The target is a bacterial protein containing a flavodoxin-like domain, and the chain shown may be only that domain.

Target sequence: MKKILITYYSRTATTKKVAEILAEKLGADIEEIKDTVDRKGAKGYLISGRDATLRKLTVLEKSEKNLQDYDLAIIGTPIWSWNMSVPVRTYLHDHKGEFPEVAFFCTMGGSGDERAFREMGEIIGKQPVATLTLKTVEVVKNLAGERIDEFVGELN

Its site combines loops (Arg11 and Thr12, Trp80 to Trp82, Gly109 to Ser111) with adjoining strand residues and flanking helices, which present Ala42, Tyr45 and Leu46 in one stretch and Val137, Val140 and Lys141 in another. The binder is a 64-residue miniprotein that meets this surface mainly through its first and third helices and its C-terminus.

Starting binder: DEFFDKLVEALEDYIDEEFDDSYEDEDEAVADFIKYLDETYGIKGLTKEEYILAADFIYDMLYN

Predicted complex (target, then binder):
């Protein structure tokens, strides 16, 4: 039986919603990546996009789950400026060398998932066994169920 | 590609100059952004795909 941890960052709870659905469907443990920087509002979005373009790092609150206890880690990120969010980039760097087998998912406005997943794999030195890309609008409007089920099926 | 780049620039300017976090729903924000594209950037007559992309940017700003 595979032990699964889902870790994710979410600015506005959209990525969190996907993570929670995945956790229920997979029987996975779940943990939010918590940033110490406030990124709320439209200005927070703009600053976050500029920081992501520059591949900046941040300071995260301490993780409570130990990746070494799991057979699969699923890492979820919103896409900011065609790449992973700054908190997820930081998380991957902070835990380099600790990841088991990985899968990735993202929520995005239009594009950037391929670059984000490539760079995520490069940071940790592992290729994901599966990826899931969802448009932000699909998640907000509850239209993502079929794609989520397909991703879950790829992991079983 | 050229439309996408213009849209990115326009969204950044819209957020800096016009956007008010006190809007009531995402449809209003989309409508306001489309109006901004027309009035400030002279961008009108959007195809369906272009409209969807602009709306996706607003959803991303609000919810991603």
């Amino acid at each position: 039986m595979k032990k699964i941890l889902i870790t994710y960052y979410s600015r506005t709870a959209t990525t969190k919603k996907v993570a929670e659905i995945l956790a229920e469907k997979l029987g996975a443990d779940i943990e939010e990546i918590k940033d110490t920087v406030d990124r709320k509002g439209a200005k927070g979005y703009l600053i976050s996009g500029r920081d992501a373009t520059l591949r900046k790092l941040t300071v995260l609150e301490k993780s409570e789950k130990n990746l070494q206890d799991y057979d699969l880690a699923i890492i979820g990120t919103p896409i900011w400026s065609w790449n992973m969010s700054v908190p997820v980039r930081t998380y991957l760097h902070d835990h380099k060398g600790e990841f088991p087998e990985v899968a990735f998912f993202c929520t995005m406005g239009g594009s950037g998932d391929e670059r984000a997943f490539r760079e995520m794999g490069e940071i940790i030195g592992k290729q994901p066994v599966a990826t899931l890309t969802l448009k932000t609008v699909e998640v907000v409007k509850n239209l993502a169920g079929e794609r989520i089920d397909e991703f879950v099926g790829e992991l079983n | 590609d050229e439309f996408f780049d213009k849209l990115v620039e326009a969204l950044e300017d819209y957020i800096d100059e016009e956007f008010d976090d006190s809007y009531e729903d995402e449809d209003e924000a989309v409508a306001d952004f489309i109006k901004y594209l027309d009035e400030t950037y002279g961008i009108k007559g959007l195809t369906k795909e272009e409209y969807i992309l602009a709306a996706d940017f607003i959803y991303d700003m609000l919810y991603n």

All structures and binding outcomes described here are computed predictions, and none comes from an experiment. Each variant carries mutations in the binder and is compared with the template, the best design up to that point.

Mutating asparagine 64 to tyrosine gives a poorer predicted binder, and the template stands. At the C-terminus, the asparagine hydrogen-bonds to target Thr107 and the backbone of Ile79, while its own backbone bonds to Thr12 and Trp80. The variant cannot be placed with confidence, perhaps because a large ring does not fit this polar niche.

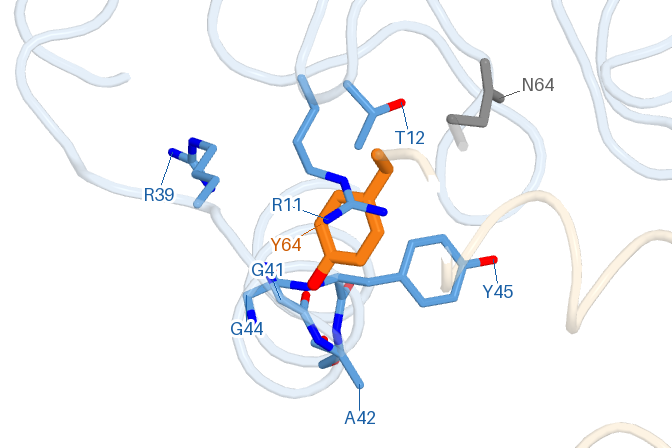
Asparagine 64 to tyrosine, overlaid on the earlier pose near target Arg11, Thr12 and Tyr45, with the old side chain gray, the new one orange and target residues blue. The close-ups each come from a single predicted structure, whose polar contacts are dashed; the text counts only contacts that most of the models share.

With phenylalanine 4 to glutamine and phenylalanine 57 to leucine, the variant is a better predicted binder and becomes the template. Gln4, in the first helix, still lies against target Trp82, and Leu57, in the third, now joins it, where phenylalanine made no stable contact. Binder Glu26 gains a salt bridge to target Lys141 as Asp56 loses one to Lys135. The flexible leucine may fit the indole better, though the mutations are not tested separately.

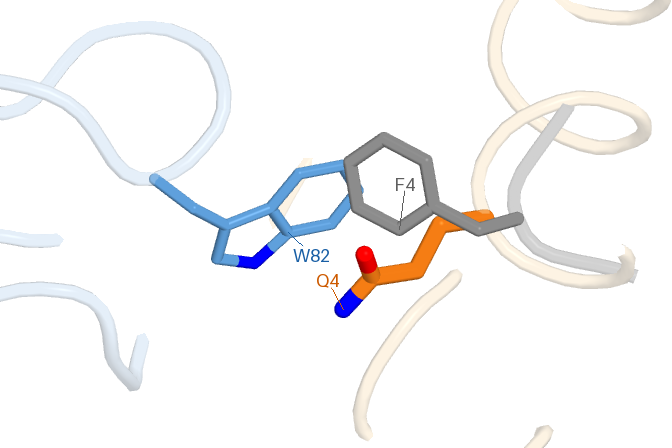
Phenylalanine 4 to glutamine beside target Trp82, with the old binder overlaid on the new pose.

Changing methionine 61 to isoleucine yields a far better predicted binder, which is carried forward. Both third-helix residues rest on target Ala42 and Tyr45 and bond to Arg11 through their backbone. The difference appears elsewhere: binder Asp56 gains hydrogen bonds to target Trp82 and the backbone of Gly110 and Ser111, while Asp60 loses its bond to Gly109. The stiffer, branched side chain may seat the helix more favorably against these loops.

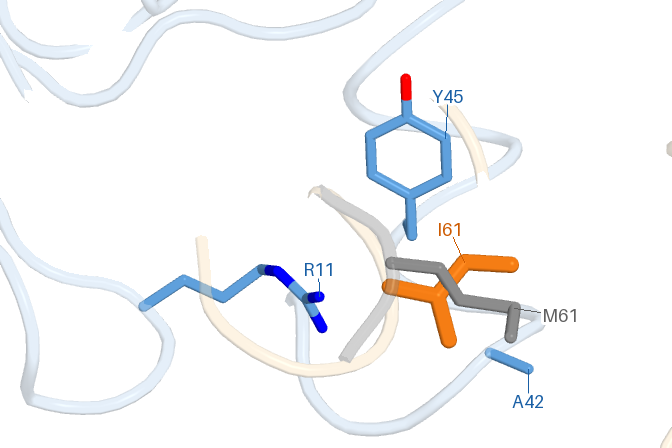
Methionine 61 to isoleucine, with target Arg11, Ala42 and Tyr45.

Phenylalanine 19 to proline, together with tyrosine 59 to phenylalanine, makes a far poorer predicted binder and is discarded. In the template, loop residue Phe19 covers target Ala42, and Tyr59 lies on Gly109 and Val137. The variant has no reliable placement. Proline removes an aromatic face and constrains the loop, phenylalanine removes a hydroxyl, and either could be responsible.

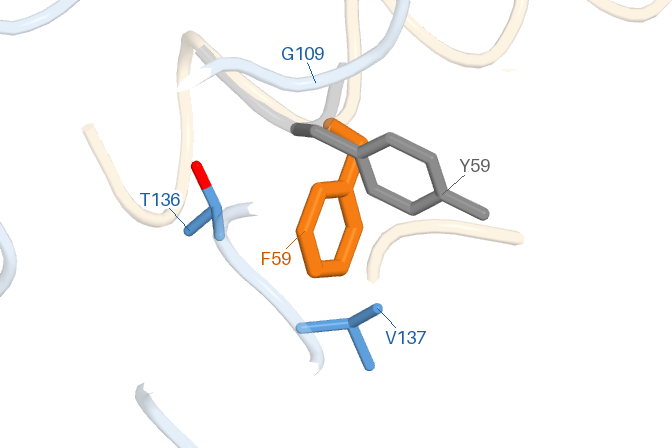
Tyrosine 59 to phenylalanine, with target Gly109, Thr136 and Val137.

The variant combining glutamine 4 to glutamate and glutamate 26 to lysine is a far poorer predicted binder, so neither is kept. Position 4 no longer holds target Trp82, and position 26, in the second helix, gives up both Val137 and the salt bridge to Lys141. Binder Leu11 and Leu53 also lose packing. Like charges probably repel at Lys141, and a carboxylate may be ill suited to the face of an indole.

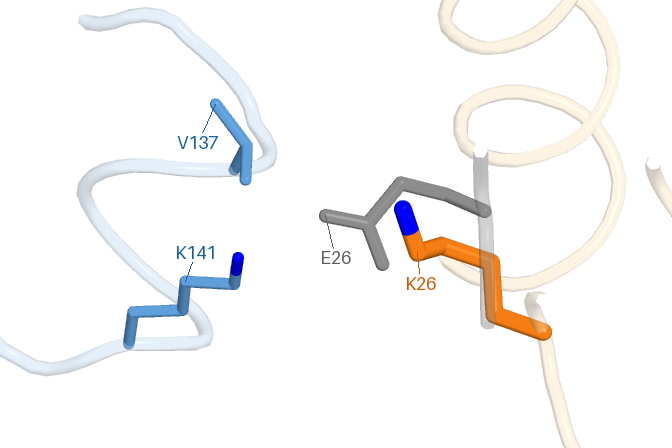
Glutamate 26 to lysine, with target Val137 and Lys141.

Glutamate 18 to lysine and aspartate 60 to glycine produce a better predicted binder, the new template. Position 18 has no persistent target contact in either form. Gly60 retains the backbone bond to target Arg11 but sheds the aspartate's bonds to Tyr45 and Ser81, and binder Ile15 now reaches Lys43. Burying a carboxylate here may cost more than its hydrogen bonds return, although the charge reversal at 18 could also contribute.

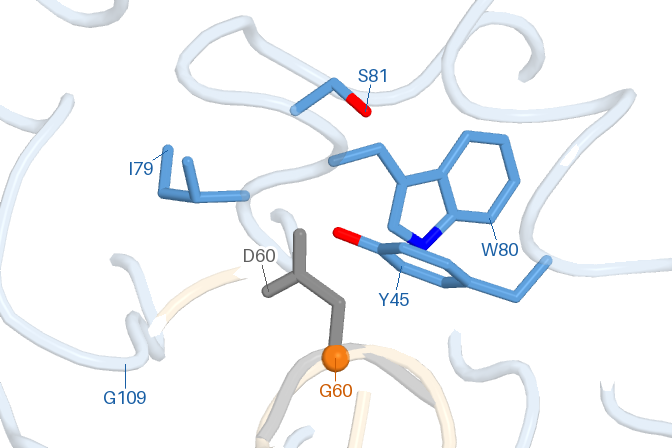
Aspartate 60 to glycine, with target Tyr45, Ser81 and Gly109.

When glutamate 12 to phenylalanine accompanies glycine 60 to alanine, the result is a far poorer predicted binder, and the template is retained. Glu12, in the first helix, had leaned on target Leu46 and paired with Arg50, while Gly60 had bonded to Arg11. The variant's position is uncertain. Phenylalanine cannot form the salt bridge, and the added methyl may be unwelcome, but their effects cannot be separated.

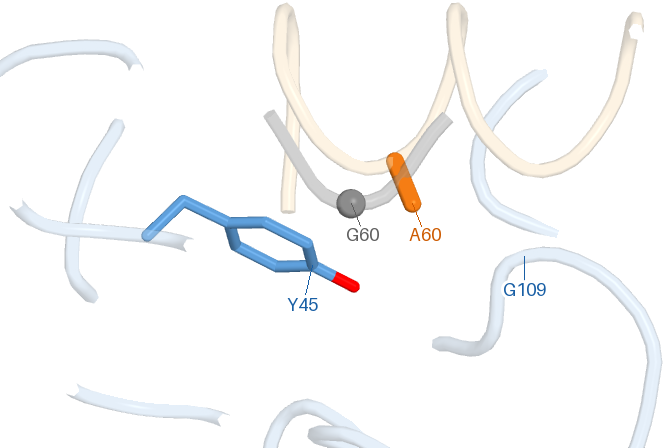
Glycine 60 to alanine, with target Tyr45 and Gly109.

Leucine 11 to isoleucine with phenylalanine 19 to tyrosine is a far poorer predicted binder and is set aside. The new residues keep their respective target partners, Leu46 and Ala42, although binder Asp56 slips off Gly109 and Leu57 off Ser81. These small changes do not readily explain so large a decline.

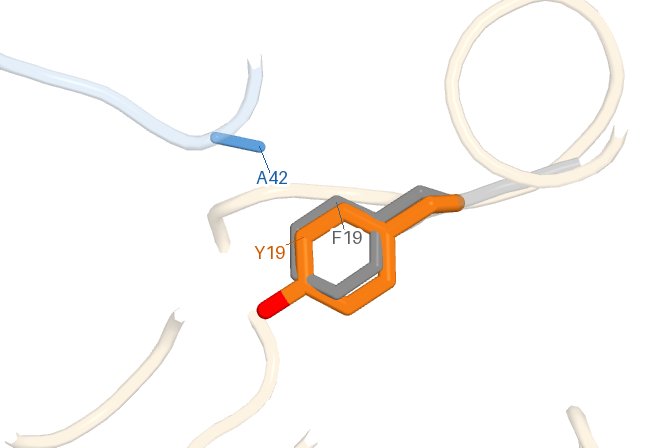
Phenylalanine 19 to tyrosine, with target Ala42.

Mutating isoleucine 15 to alanine and aspartate 56 to proline leaves a far poorer predicted binder, which is dropped. Ile15 had spanned target Ala42, Lys43 and Leu46, and Asp56 had hydrogen-bonded to Trp82, Gly110 and Ser111. No dependable complex emerges. Alanine is probably too short for that surface, while proline lacks the carboxylate and can distort the third helix.

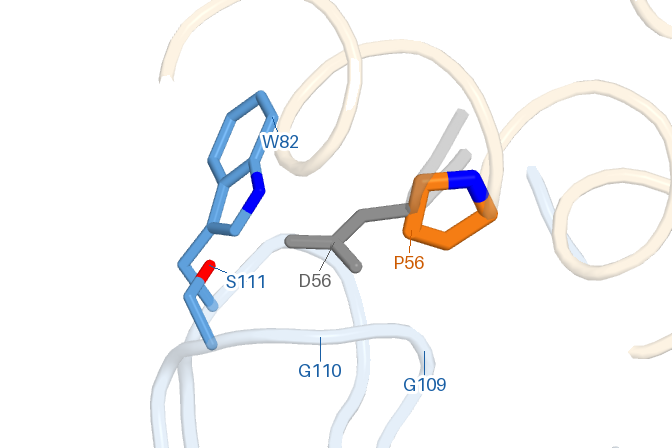
Aspartate 56 to proline, overlaid on the earlier pose beside target Trp82 and Gly109 to Ser111.

Glutamate 12 to serine and asparagine 64 to valine together give a far poorer predicted binder, and the template is unchanged. The variant lacks a trustworthy pose. Serine cannot replace the salt bridge to target Arg50, nor valine the amide's bonds to Ile79 and Thr107, so polar anchors are likely lost in separate parts of the site.

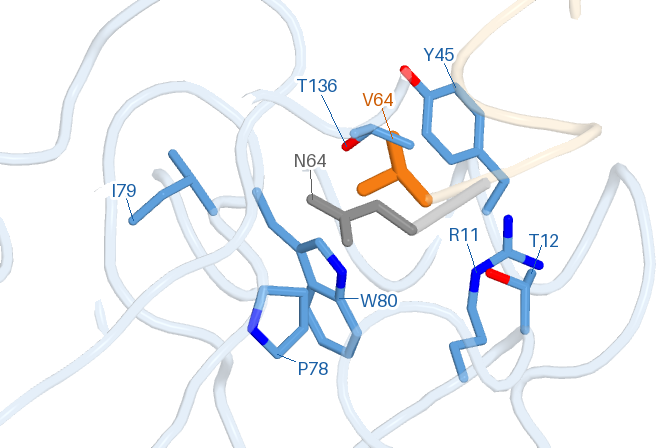
Asparagine 64 to valine, with target Thr12, Pro78, Ile79 and Trp80.

With glutamine 4 to histidine and glycine 60 to aspartate, the variant is a far poorer predicted binder and is not adopted. His4 still touches target Trp82, and the restored Asp60 bonds to Tyr45 and Thr136, but position 60 loses its backbone bond to Arg11. The binder shifts, separating its Val8 from target Trp82 and its Asp16 from Lys43. This is consistent with aspartate being costly here, though histidine may share the responsibility.

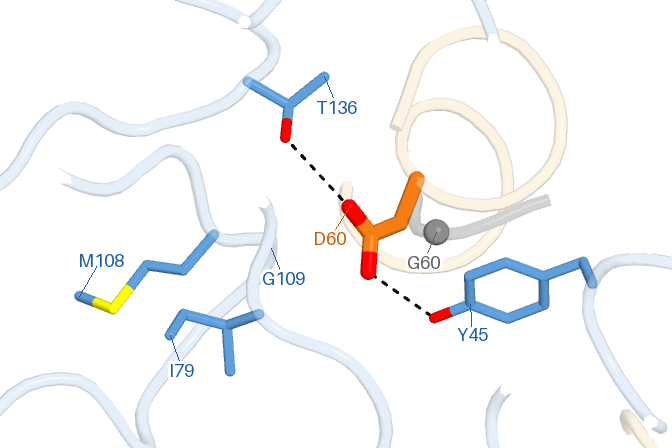
Glycine 60 to aspartate, with target Tyr45, Gly109 and Thr136.

Leucine 7 to isoleucine plus aspartate 56 to leucine results in a far poorer predicted binder, so the template stays. Both original residues lie against target Trp82, and the variant finds no well-defined position. Leucine suits a helix but cannot accept Asp56's hydrogen bonds, which suggests that the target's Gly110 loop needs a polar partner. Branching at position 7 may also matter.

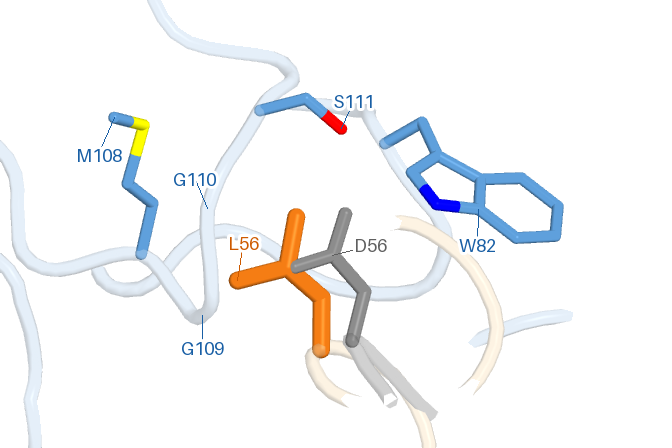
Aspartate 56 to leucine, overlaid on the earlier pose beside target Trp82 and Met108 to Ser111.

Changing glutamine 4 to asparagine and tyrosine 59 to histidine creates a far poorer predicted binder, which goes no further. The template's contacts with target Trp82, Gly109 and Val137 give way to an uncertain arrangement. The shorter amide may not reach the indole, and the smaller, more polar ring may cover the valine less well.

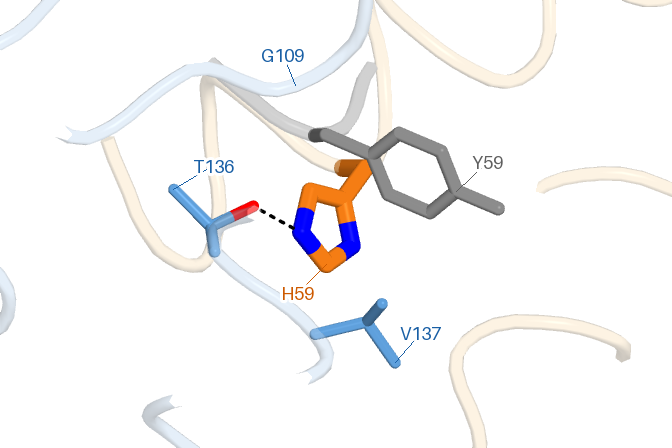
Tyrosine 59 to histidine, with target Gly109, Thr136 and Val137.

Isoleucine 61 to leucine, paired with asparagine 64 to leucine, gives a far poorer predicted binder, and both are abandoned. Leu61 keeps the isoleucine's contacts. Leu64 preserves its backbone bonds and additionally touches target Met108, but loses the side-chain bonds to Ile79 and Thr107. Nonpolar packing seems an inadequate substitute for the amide, although lost branching at 61 could contribute.

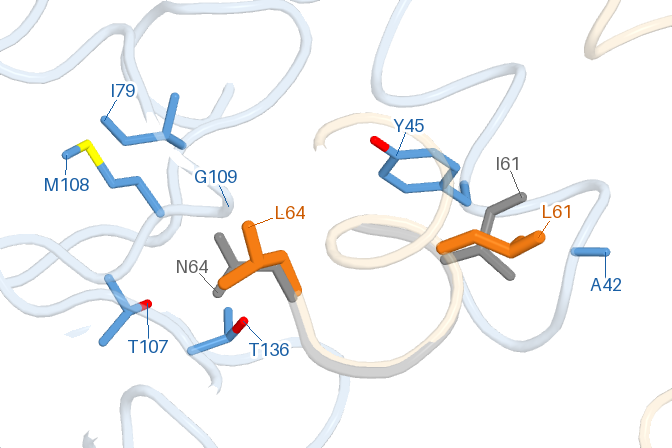
Asparagine 64 to leucine and isoleucine 61 to leucine, with target Ala42, Tyr45, Ile79 and Thr107.

The variant with glutamine 4 to phenylalanine and tyrosine 63 to phenylalanine is a far poorer predicted binder and does not replace the template. Gln4 had touched target Trp82, while Tyr63 had lain across Thr136, Val137 and Val140, its backbone bonded to Thr12 and Thr14. The variant's placement is unreliable. Phenylalanine could in principle make all these contacts, so they leave the result unexplained.

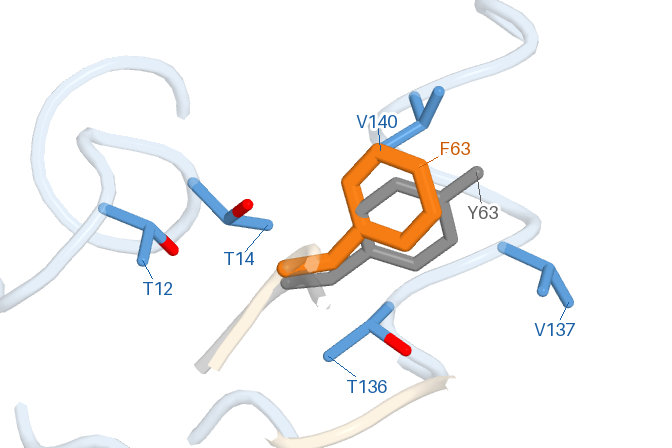
Tyrosine 63 to phenylalanine, with target Thr12, Thr14, Val137 and Val140.

Phenylalanine 19 to tryptophan and threonine 40 to aspartate make a better predicted binder, and both are kept. Trp19 sits on target Ala42 as phenylalanine did, and position 40, in the second helix, has no lasting target contact before or after. The broader ring may cover the alanine more fully, but the contacts do not identify a cause.

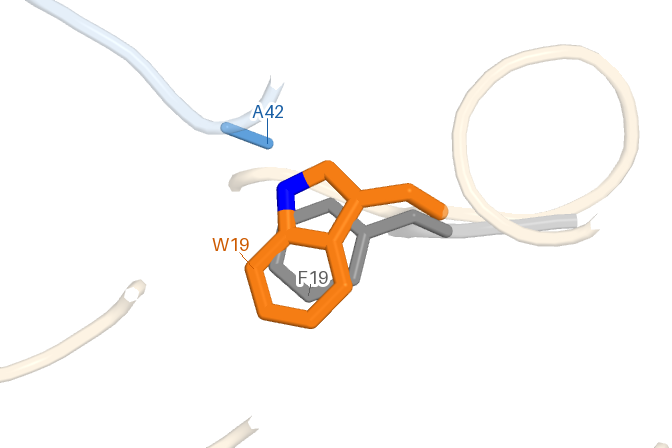
Phenylalanine 19 to tryptophan, with target Ala42.

This variant is the best overall, a far better predicted binder than the starting design, with a confidently modelled interface. It accumulates Gln4, Lys18, Trp19, Asp40, Leu57, Gly60 and Ile61.

Final binder: DEFQDKLVEALEDYIDEKWDDSYEDEDEAVADFIKYLDEDYGIKGLTKEEYILAADLIYGILYN

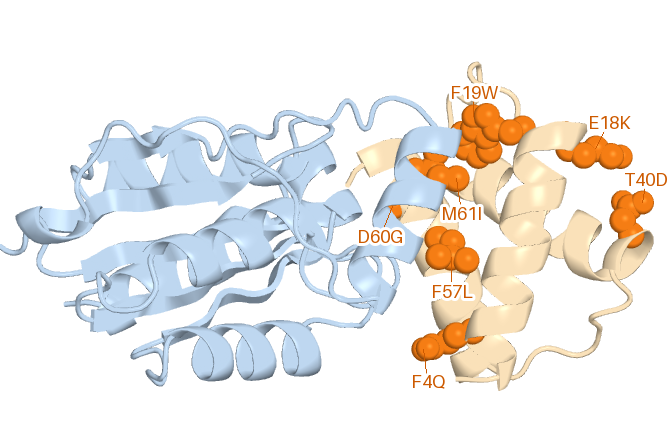
The final complex, with the target pale blue, the binder pale orange and side chains that differ from the start as orange spheres.

For this target, the predictions favor precisely placed polar groups amid close nonpolar packing. Binder Asn64 supplies an amide to target Ile79 and Thr107, Asp56 a carboxylate to Trp82, Gly110 and Ser111, and the backbone at 60, 61 and 63 engages Arg11, Thr12 and Thr14. Target Trp82 is surrounded by aliphatic residues, including Leu7 and Leu57, and by neutral Gln4. The target's Ala42 helix takes Leu11, Ile15, Trp19 and branched Ile61, while its Val137 helix takes Tyr59 and Tyr63. Acidic residues at binder positions 12, 16 and 26 match target Arg50, Lys43 and Lys141.

The predictions disfavor bulky or nonpolar replacements at 64, loss of the carboxylate at 56 or of the peripheral salt bridges, proline at the interface, and alanine or aspartate in place of Gly60. Only the preferences for isoleucine over methionine at 61 and asparagine over tyrosine at 64 rest on single mutations; the others are inferred from pairs and modelled contacts.